# Mutating a nanobody against an anti-sigma factor antagonist

The target is an anti-sigma factor antagonist from an Oscillospiraceae bacterium, and the sequence may cover just one domain.

Target sequence: MKMQKDVTFSENEKTLIAYIKCDIDHHTARRMREKIDSELFLKKPQLLIIDFSDVGFMDSSGLGLILGRVERATALRASVRVVGLSPTLMKLVRLAGIERVPNLSVSK

The binder is a 120-residue nanobody.

Starting sequence: QVQLQESGGGLVQAGGSLRLSCAASGSILGINKMDWDRQAPGKQRELVATINSRSYTYYADSVKGRFTISRDNAKNTVYLQMNSLKPEDTAVYYCNAFELIGLYTFDNYWGQGTQVTVSS

Predicted complex (target, then binder):
């Protein structure tokens, strides 16, 4: 029996793309964190993209997911880009001020 | 195509200061961040400092409070002011520019490096 995926991956040269496939709360964020960190270590990309196109909403665990991935990626010498945020989630990200982290780029 | 040229390296006594420059020879419009990395003999290259297009910065723990990264957009130049230098700071210092060029693609540009040697 396969569990429903909460994050899926693709890669293109030295880019790793993590597609978030469900809304983000404390439980889903923990699983997503573990899977993304594993892929970062195995693939050693130069760019990690976290794609929020399928995310309807998230709590503060989603901000922690992003910031923790930036910290991990920085240690592995990878840059991070967040894409696909809805207008509502974009406002949340900007109000939290996480765009001030220099190794993170945020795009629609 | 952007070329990066580091300068300002040299020999300095411990406790001294140096200022490194990284000059870009082409357009860096849209450059998302610029890094200083260093590589000491027999060691892997490590991140020293980062500055992004909004001038937010990051520093490795080993250099916090001693090194300052800055950016002059009009001159397409990034600087690394290195104060209170220690022998452990001896390395070749490299400048890197990171540019997002599509939704999922990027370019990296590297300089040739400048040697910093800190004597005791």
């Amino acid at each position: 029996m396969k569990m429903q995926k909460d994050v899926t991956f693709s890669e293109n040269e030295k880019t790793l793309i993590a597609y978030i496939k469900c809304d983000i709360d404390h439980h889903t964020a923990r699983r997503m964190r573990e899977k993304i960190d594993s892929e970062l270590f195995l693939k050693k990309p130069q760019l990690l993209i976290i794609d929020f196109s399928d995310v309807g909403f998230m709590d503060s665990s989603g901000l922690g997911l992003i910031l923790g991935r930036v910290e991990r990626a920085t240690a592995l010498r990878a840059s991070v880009r967040v894409v696909g945020l809805s207008p509502t989630l974009m406002k949340l990200v900007r109000l939290a001020g996480i765009e001030r982290v220099p190794n993170l780029s945020v795009s629609k | 195509q952007v070329q990066l040229q580091e300068s300002g390296g040299g020999l300095v006594q411990a406790g001294g200061s140096l200022r490194l420059s990284c000059a870009a020879s082409g357009s860096i419009l849209g450059i998302n961040k610029m890094d200083w990395d260093r590589q000491a003999p027999g060691k892997q290259r490590e991140l020293v400092a980062t500055i992004n297009s909004r001038s937010y910065t990051y520093y490795a723990d080993s250099v916090k409070g001693r090194f300052t990264i800055s950016r002059d957009n009009a001159k397409n130049t990034v600087y690394l002011q290195m104060n209170s230098l220690k022998p452990e700071d001896t390395a070749v210092y490299y400048c890197n520019a990171f540019e997002l060029i599509g939704l999922y693609t990027f370019d990296n540009y590297w300089g040739q490096g400048t040697q910093v040697t800190v004597s005791s």

The site spans target strands (including L47, I49, S79 and R81), neighbouring loops (K14, Q46, R77, P102, N103) and helical residues such as E99 and R100. Numbering runs sequentially along each chain, without an antibody scheme.

Every structure here, and every gain, loss or tie, comes from computation rather than measurement. Each candidate is built on the current lead, the best design so far, and compared with it. Mutations are always in the nanobody.

## Candidate 1: L100F

L100F ranks better than the starting design and becomes the current lead. In CDR3, the leucine rests against target L47 and R81. Phenylalanine keeps both and also reaches target S105, so a larger, flat side chain seems to cover this strand surface more fully. The gain comes despite nanobody F98 losing touch with target L47 and nanobody Y104 losing its backbone hydrogen bond to target T15.

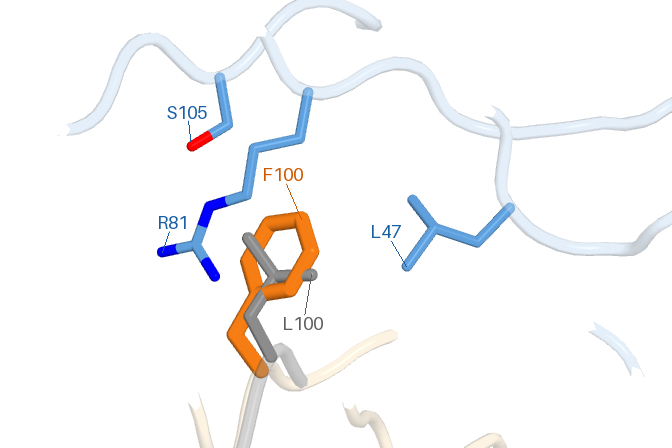
L100F beside target L47, R81 and S105, with the old side chain gray, the new one orange and target residues blue. The close-ups each come from a single predicted structure, whose polar contacts are dashed; the text counts only contacts that most of the models share.

## Candidate 2: N52L, R54Y, F98Y, F100W

This combination scores far below the current lead and is dropped. In CDR2, N52 had touched target P102 and R54 had grazed target E99, while in CDR3, F98 lay against target S79. The candidate has no reliable placement on the target, so its new contacts are unknown. Tryptophan may be too bulky at position 100, but any of the mutations could be responsible.

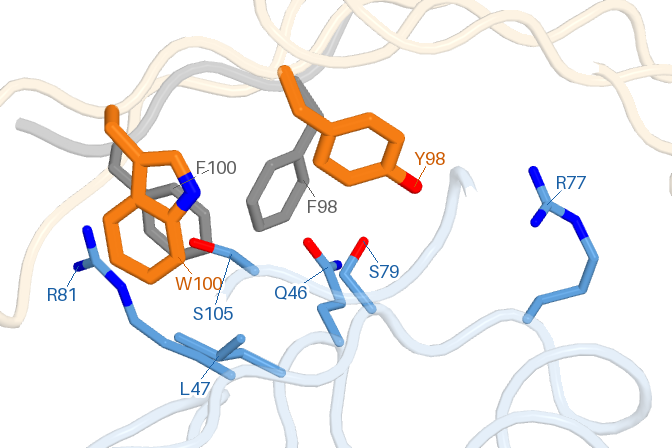
F100W and F98Y, overlaid on the earlier pose, near target L47, S79, R81 and S105.

## Candidate 3: T57G, F100T, Y104K, F106L

These mutations rank far worse, and the lead stands. T57 only brushes target P102, but the others remove CDR3 rings, including Y104 against target I49 and F106 against target K14, Q46 and L47. No dependable complex emerges. Lost hydrophobic coverage is a plausible cause.

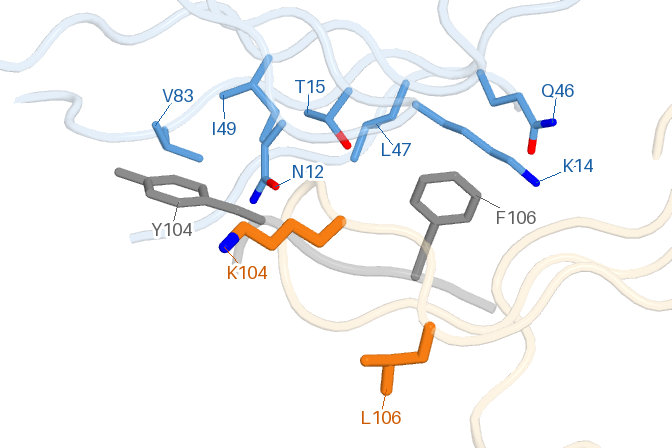
F106L and Y104K, overlaid on the earlier pose, near target K14, Q46, L47 and I49.

## Candidate 4: K33R, G102S, Y104R, F106I

The result is far below the current lead, so none is kept. K33 in CDR1 had hydrogen-bonded to target S79 and touched target N103, and G102 had made a backbone hydrogen bond to target R81. Serine could restrict the CDR3 backbone, and arginine seems a poor partner for the nonpolar target I49, but the binding mode is too uncertain to check.

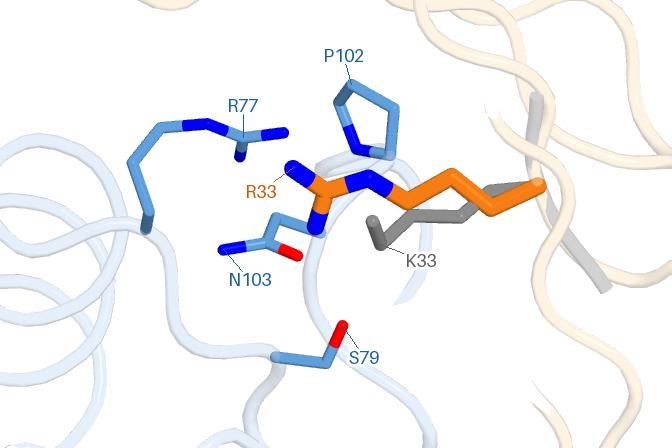
K33R, overlaid on the earlier pose, near target R77, S79 and N103.

## Candidate 5: F98P, Y104G

This pair ranks far worse and is discarded. The rings that met target S79 and I49 are gone, and the nanobody finds no convincing position. Proline constrains a backbone while glycine loosens it, so CDR3 may lose its shape as well as contact surface.

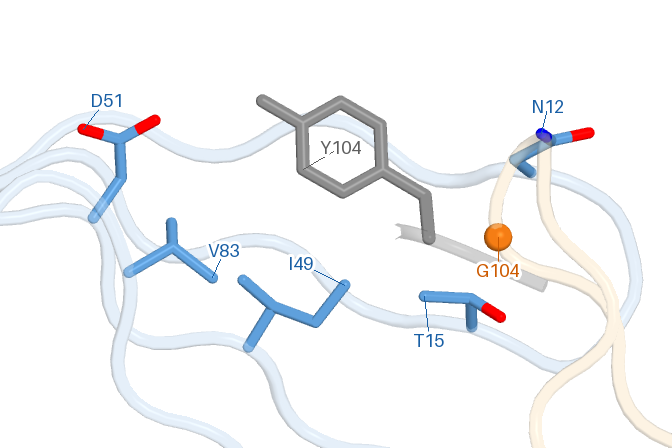
Y104G, overlaid on the earlier pose, near target T15, I49 and V83.

## Candidate 6: D35F

D35F alone scores far below the current lead and is rejected. This CDR1 aspartate has no consistent target contact in the lead, so direct contacts don't explain why the pose becomes unreliable. It does form a salt bridge with target R77 in the starting design, which suggests that a bulky, uncharged ring suits this spot poorly.

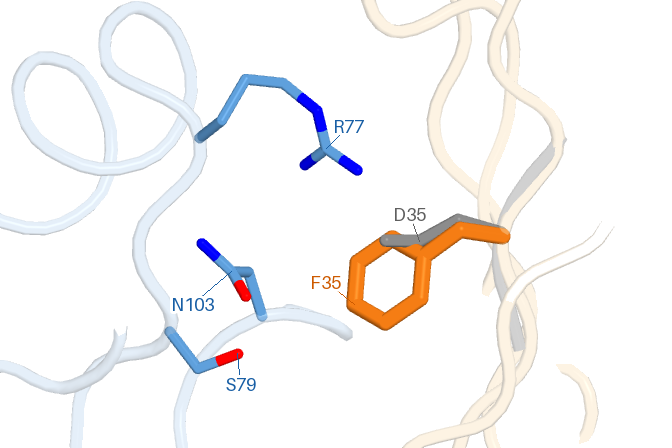
D35F, overlaid on the earlier pose, near target R77, S79 and N103.

## Candidate 7: K33T, Y56K

Together these rank far worse, with no trustworthy pose, and neither carries forward. Threonine may be too short to reach target S79 as K33 does. In CDR2, Y56 had leaned on target R100, where lysine could bring like charges together.

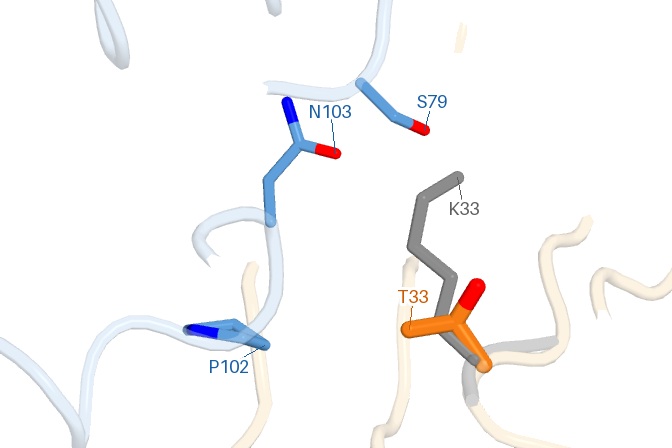
K33T, overlaid on the earlier pose, near target S79, P102 and N103.

## Candidate 8: R54K, D107E

This pair scores above the current lead and replaces it. Both mutations preserve charge. K54 in CDR2 only skims target E99, as the arginine did, and neither acid at CDR3 position 107 holds a steady target contact. The contacts don't explain the gain, and neither mutation can be credited alone.

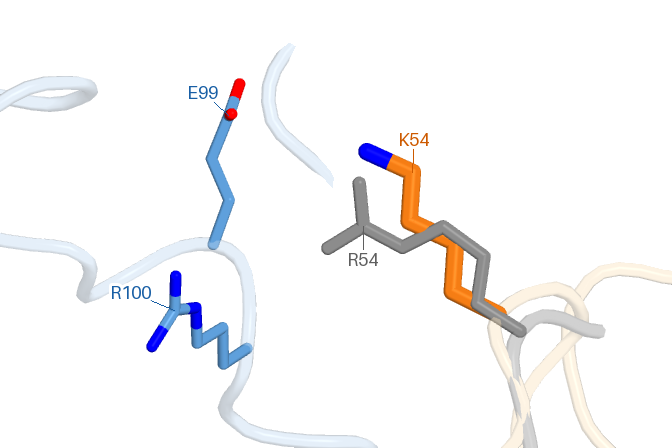
R54K near target E99 and R100.

## Candidate 9: Y58K

Y58K ranks far worse and is set aside. The CDR2 tyrosine sits against target P102, and with lysine the complex cannot be modelled confidently. Aromatic faces pair well with proline rings, and a flexible, charged chain probably cannot supply that fit.

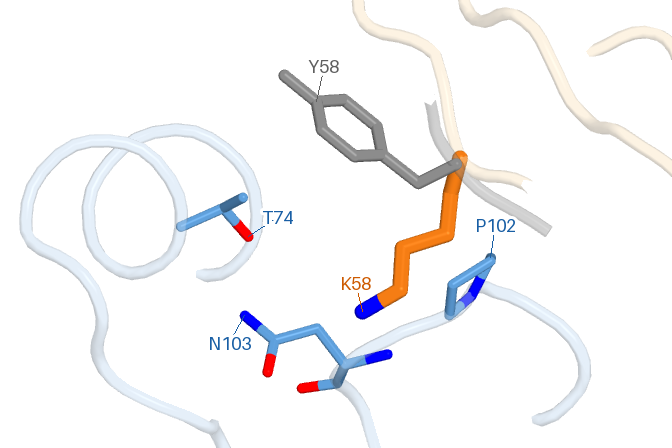
Y58K near target T74, P102 and N103.

## Candidate 10: F100W, G102S, L103R, F106L

This set falls far below the current lead, which stays. L103 had made a backbone hydrogen bond to target R81 and a nonpolar contact with target V83. Arginine there could be repelled by target R81, but the docking is uncertain, and the other CDR3 mutations have all appeared in earlier low-ranking combinations.

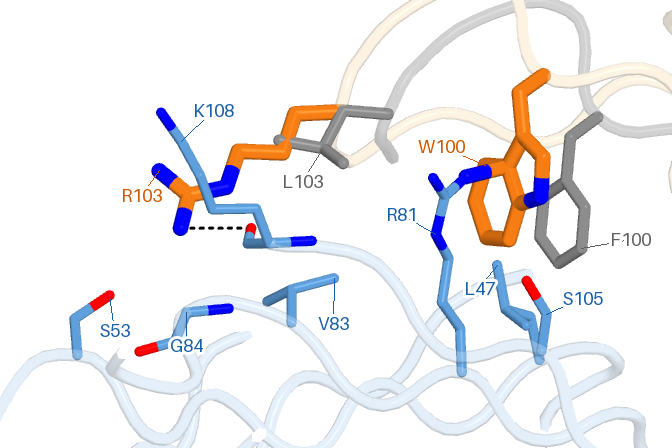
L103R and F100W near target L47, R81, V83 and S105.

## Candidate 11: N52F, F98N, F100I, L103I

The candidate ranks far worse and goes no further. It adds bulk beside target P102 while removing the rings on target S79, L47 and R81. Isoleucine is still hydrophobic, but its branching may fit differently. Without a credible pose, the causes cannot be separated.

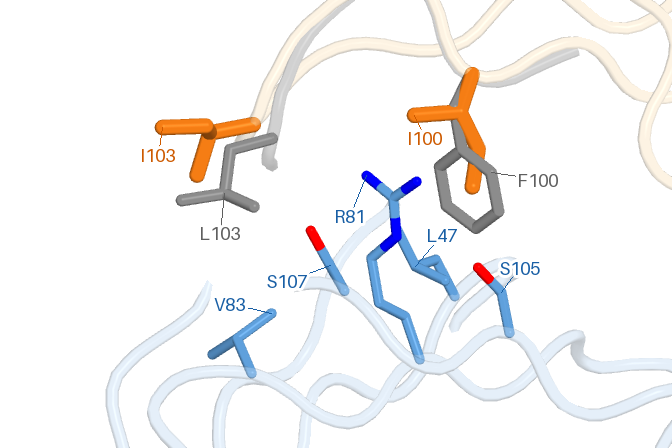
F100I and L103I, overlaid on the earlier pose, near target L47, R81 and V83.

## Candidate 12: F106P

F106P ranks about level with the current lead and is not adopted. Proline touches target K14, Q46 and L47, just as phenylalanine does, so an aromatic ring appears unnecessary here. Elsewhere in CDR3, L103 gains side contact with target R81, Y104 regains its backbone hydrogen bond to target T15, and E107 forms a salt bridge with target K14. These additions bring no clear net gain.

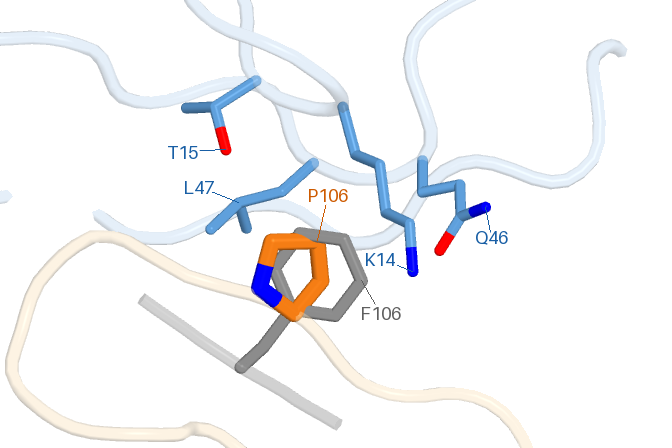
F106P beside target K14, Q46 and L47.

## Candidate 13: G30S, K33R, F106P, N108T

This combination scores far below the current lead, lacks a settled pose and is dropped. Since F106P alone is neutral, suspicion falls on its companions. G30 has no steady target contact, K33 is already close to the like-charged target R77, and N108 in CDR3 hydrogen-bonds to target Q46, which threonine might not reach.

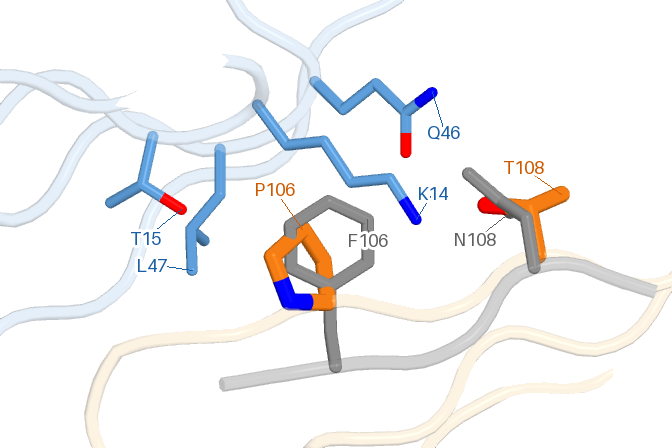
F106P and N108T near target K14, Q46 and L47.

## Candidate 14: Y56P, L103V, Y104F, F106V

These rank far worse, leaving the lead unchanged. Y56P removes a ring from target R100 and P102, and the valines shrink side chains facing target V83 and L47. Y104F keeps a ring that could still meet target I17 and I49, but with the whole placement in doubt, the hydroxyl's value remains unknown.

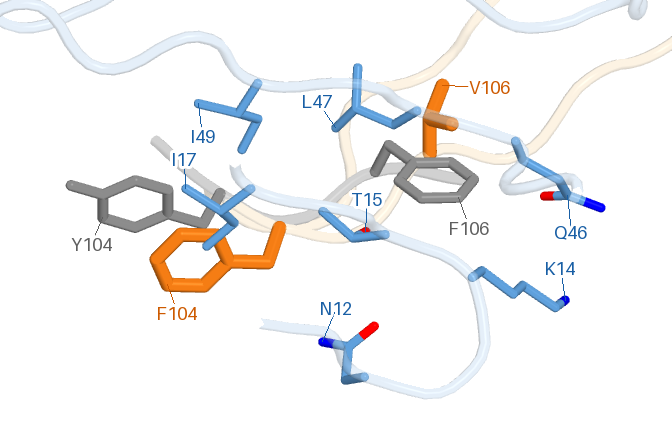
Y104F and F106V near target K14, I17, L47 and I49.

## Candidate 15: K54T, N108F

The pair scores far below the current lead and is not retained. Threonine removes a positive charge near target E99, and phenylalanine cannot make asparagine's side-chain hydrogen bond to target Q46. Either loss might explain the poorly defined complex.

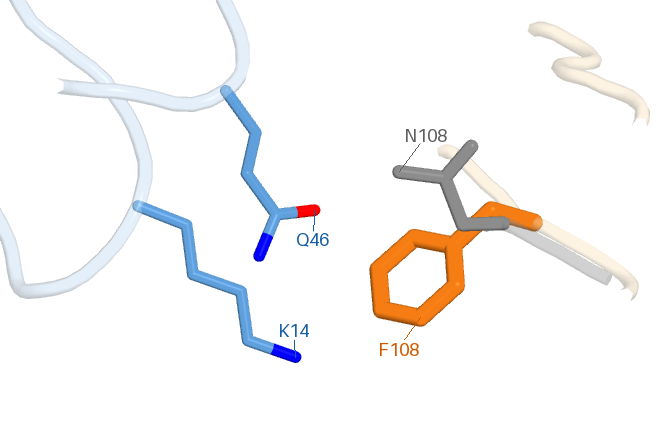
N108F, overlaid on the earlier pose, near target K14 and Q46.

## Candidate 16: S55G, T57M, I101T, F106P

This set ranks better and becomes the current lead. Positions 55 (CDR2) and 101 (CDR3) have no steady target contact before or after, M57 grazes target P102 as threonine did, and P106 keeps target K14, Q46 and L47.

Elsewhere, nanobody N52 gains a hydrogen bond to the backbone of target P102, and L103 and Y104 pick up the contacts seen with F106P alone. Nanobody G102 loses its hydrogen bond to target R81, and L103 leaves target V83. Subtle loop reshaping may be behind the gain, but no single mutation can claim it.

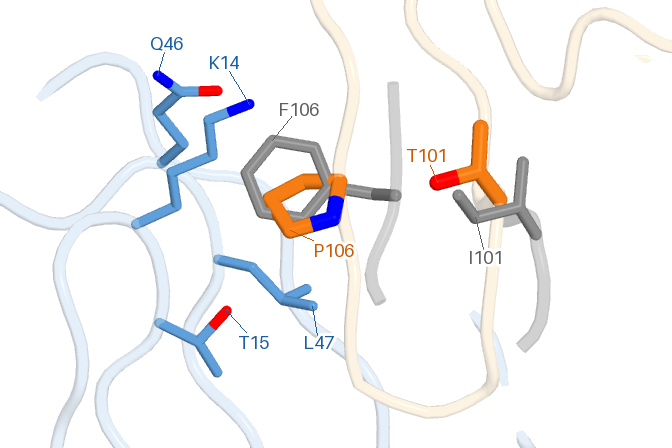
F106P and I101T with target K14, T15, Q46 and L47.

## What the predictions favor

Candidate 16 is the best overall, ranking far better than the start with a confidently predicted interface. It carries R54K, S55G, T57M, L100F, I101T, F106P and D107E.

Final sequence: QVQLQESGGGLVQAGGSLRLSCAASGSILGINKMDWDRQAPGKQRELVATINSKGYMYYADSVKGRFTISRDNAKNTVYLQMNSLKPEDTAVYYCNAFEFTGLYTPENYWGQGTQVTVSS

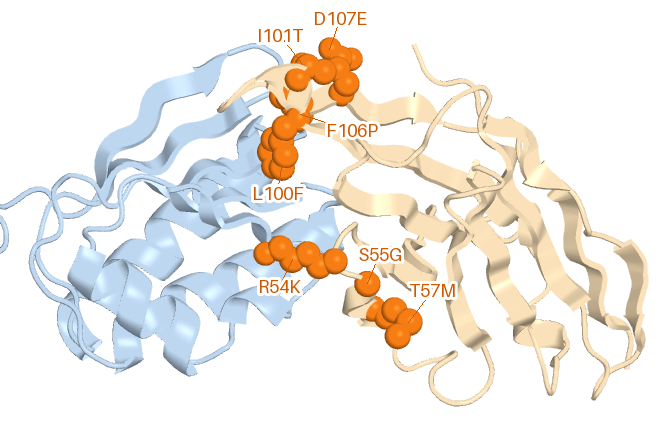
The final complex, with the target pale blue, the nanobody pale orange and side chains that differ from the start as orange spheres.

The predictions favor hydrophobic CDR3 side chains across the target's strands: F98 on target S79, F100 on target L47, R81 and S105, and Y104 on target I49 and V83. The backbones of nanobody L103 and Y104 hydrogen-bond to target R81 and T15, and position 106 accepts phenylalanine or proline.

Around that patch, the modelled interface pairs nanobody D35 and D37 with target R77, E107 with target K14, K33 with target S79, and N108 with target Q46. Target P102 is met by nanobody T50, N52 and the aromatic Y56 and Y58.

The clearest mutations to avoid are D35F and Y58K, each strongly disfavored alone. Replacing several contact residues at once also ranks consistently far worse, though individual blame is uncertain. The predictions favor keeping the aromatic core and its polar partners while varying positions at the edge of the interface.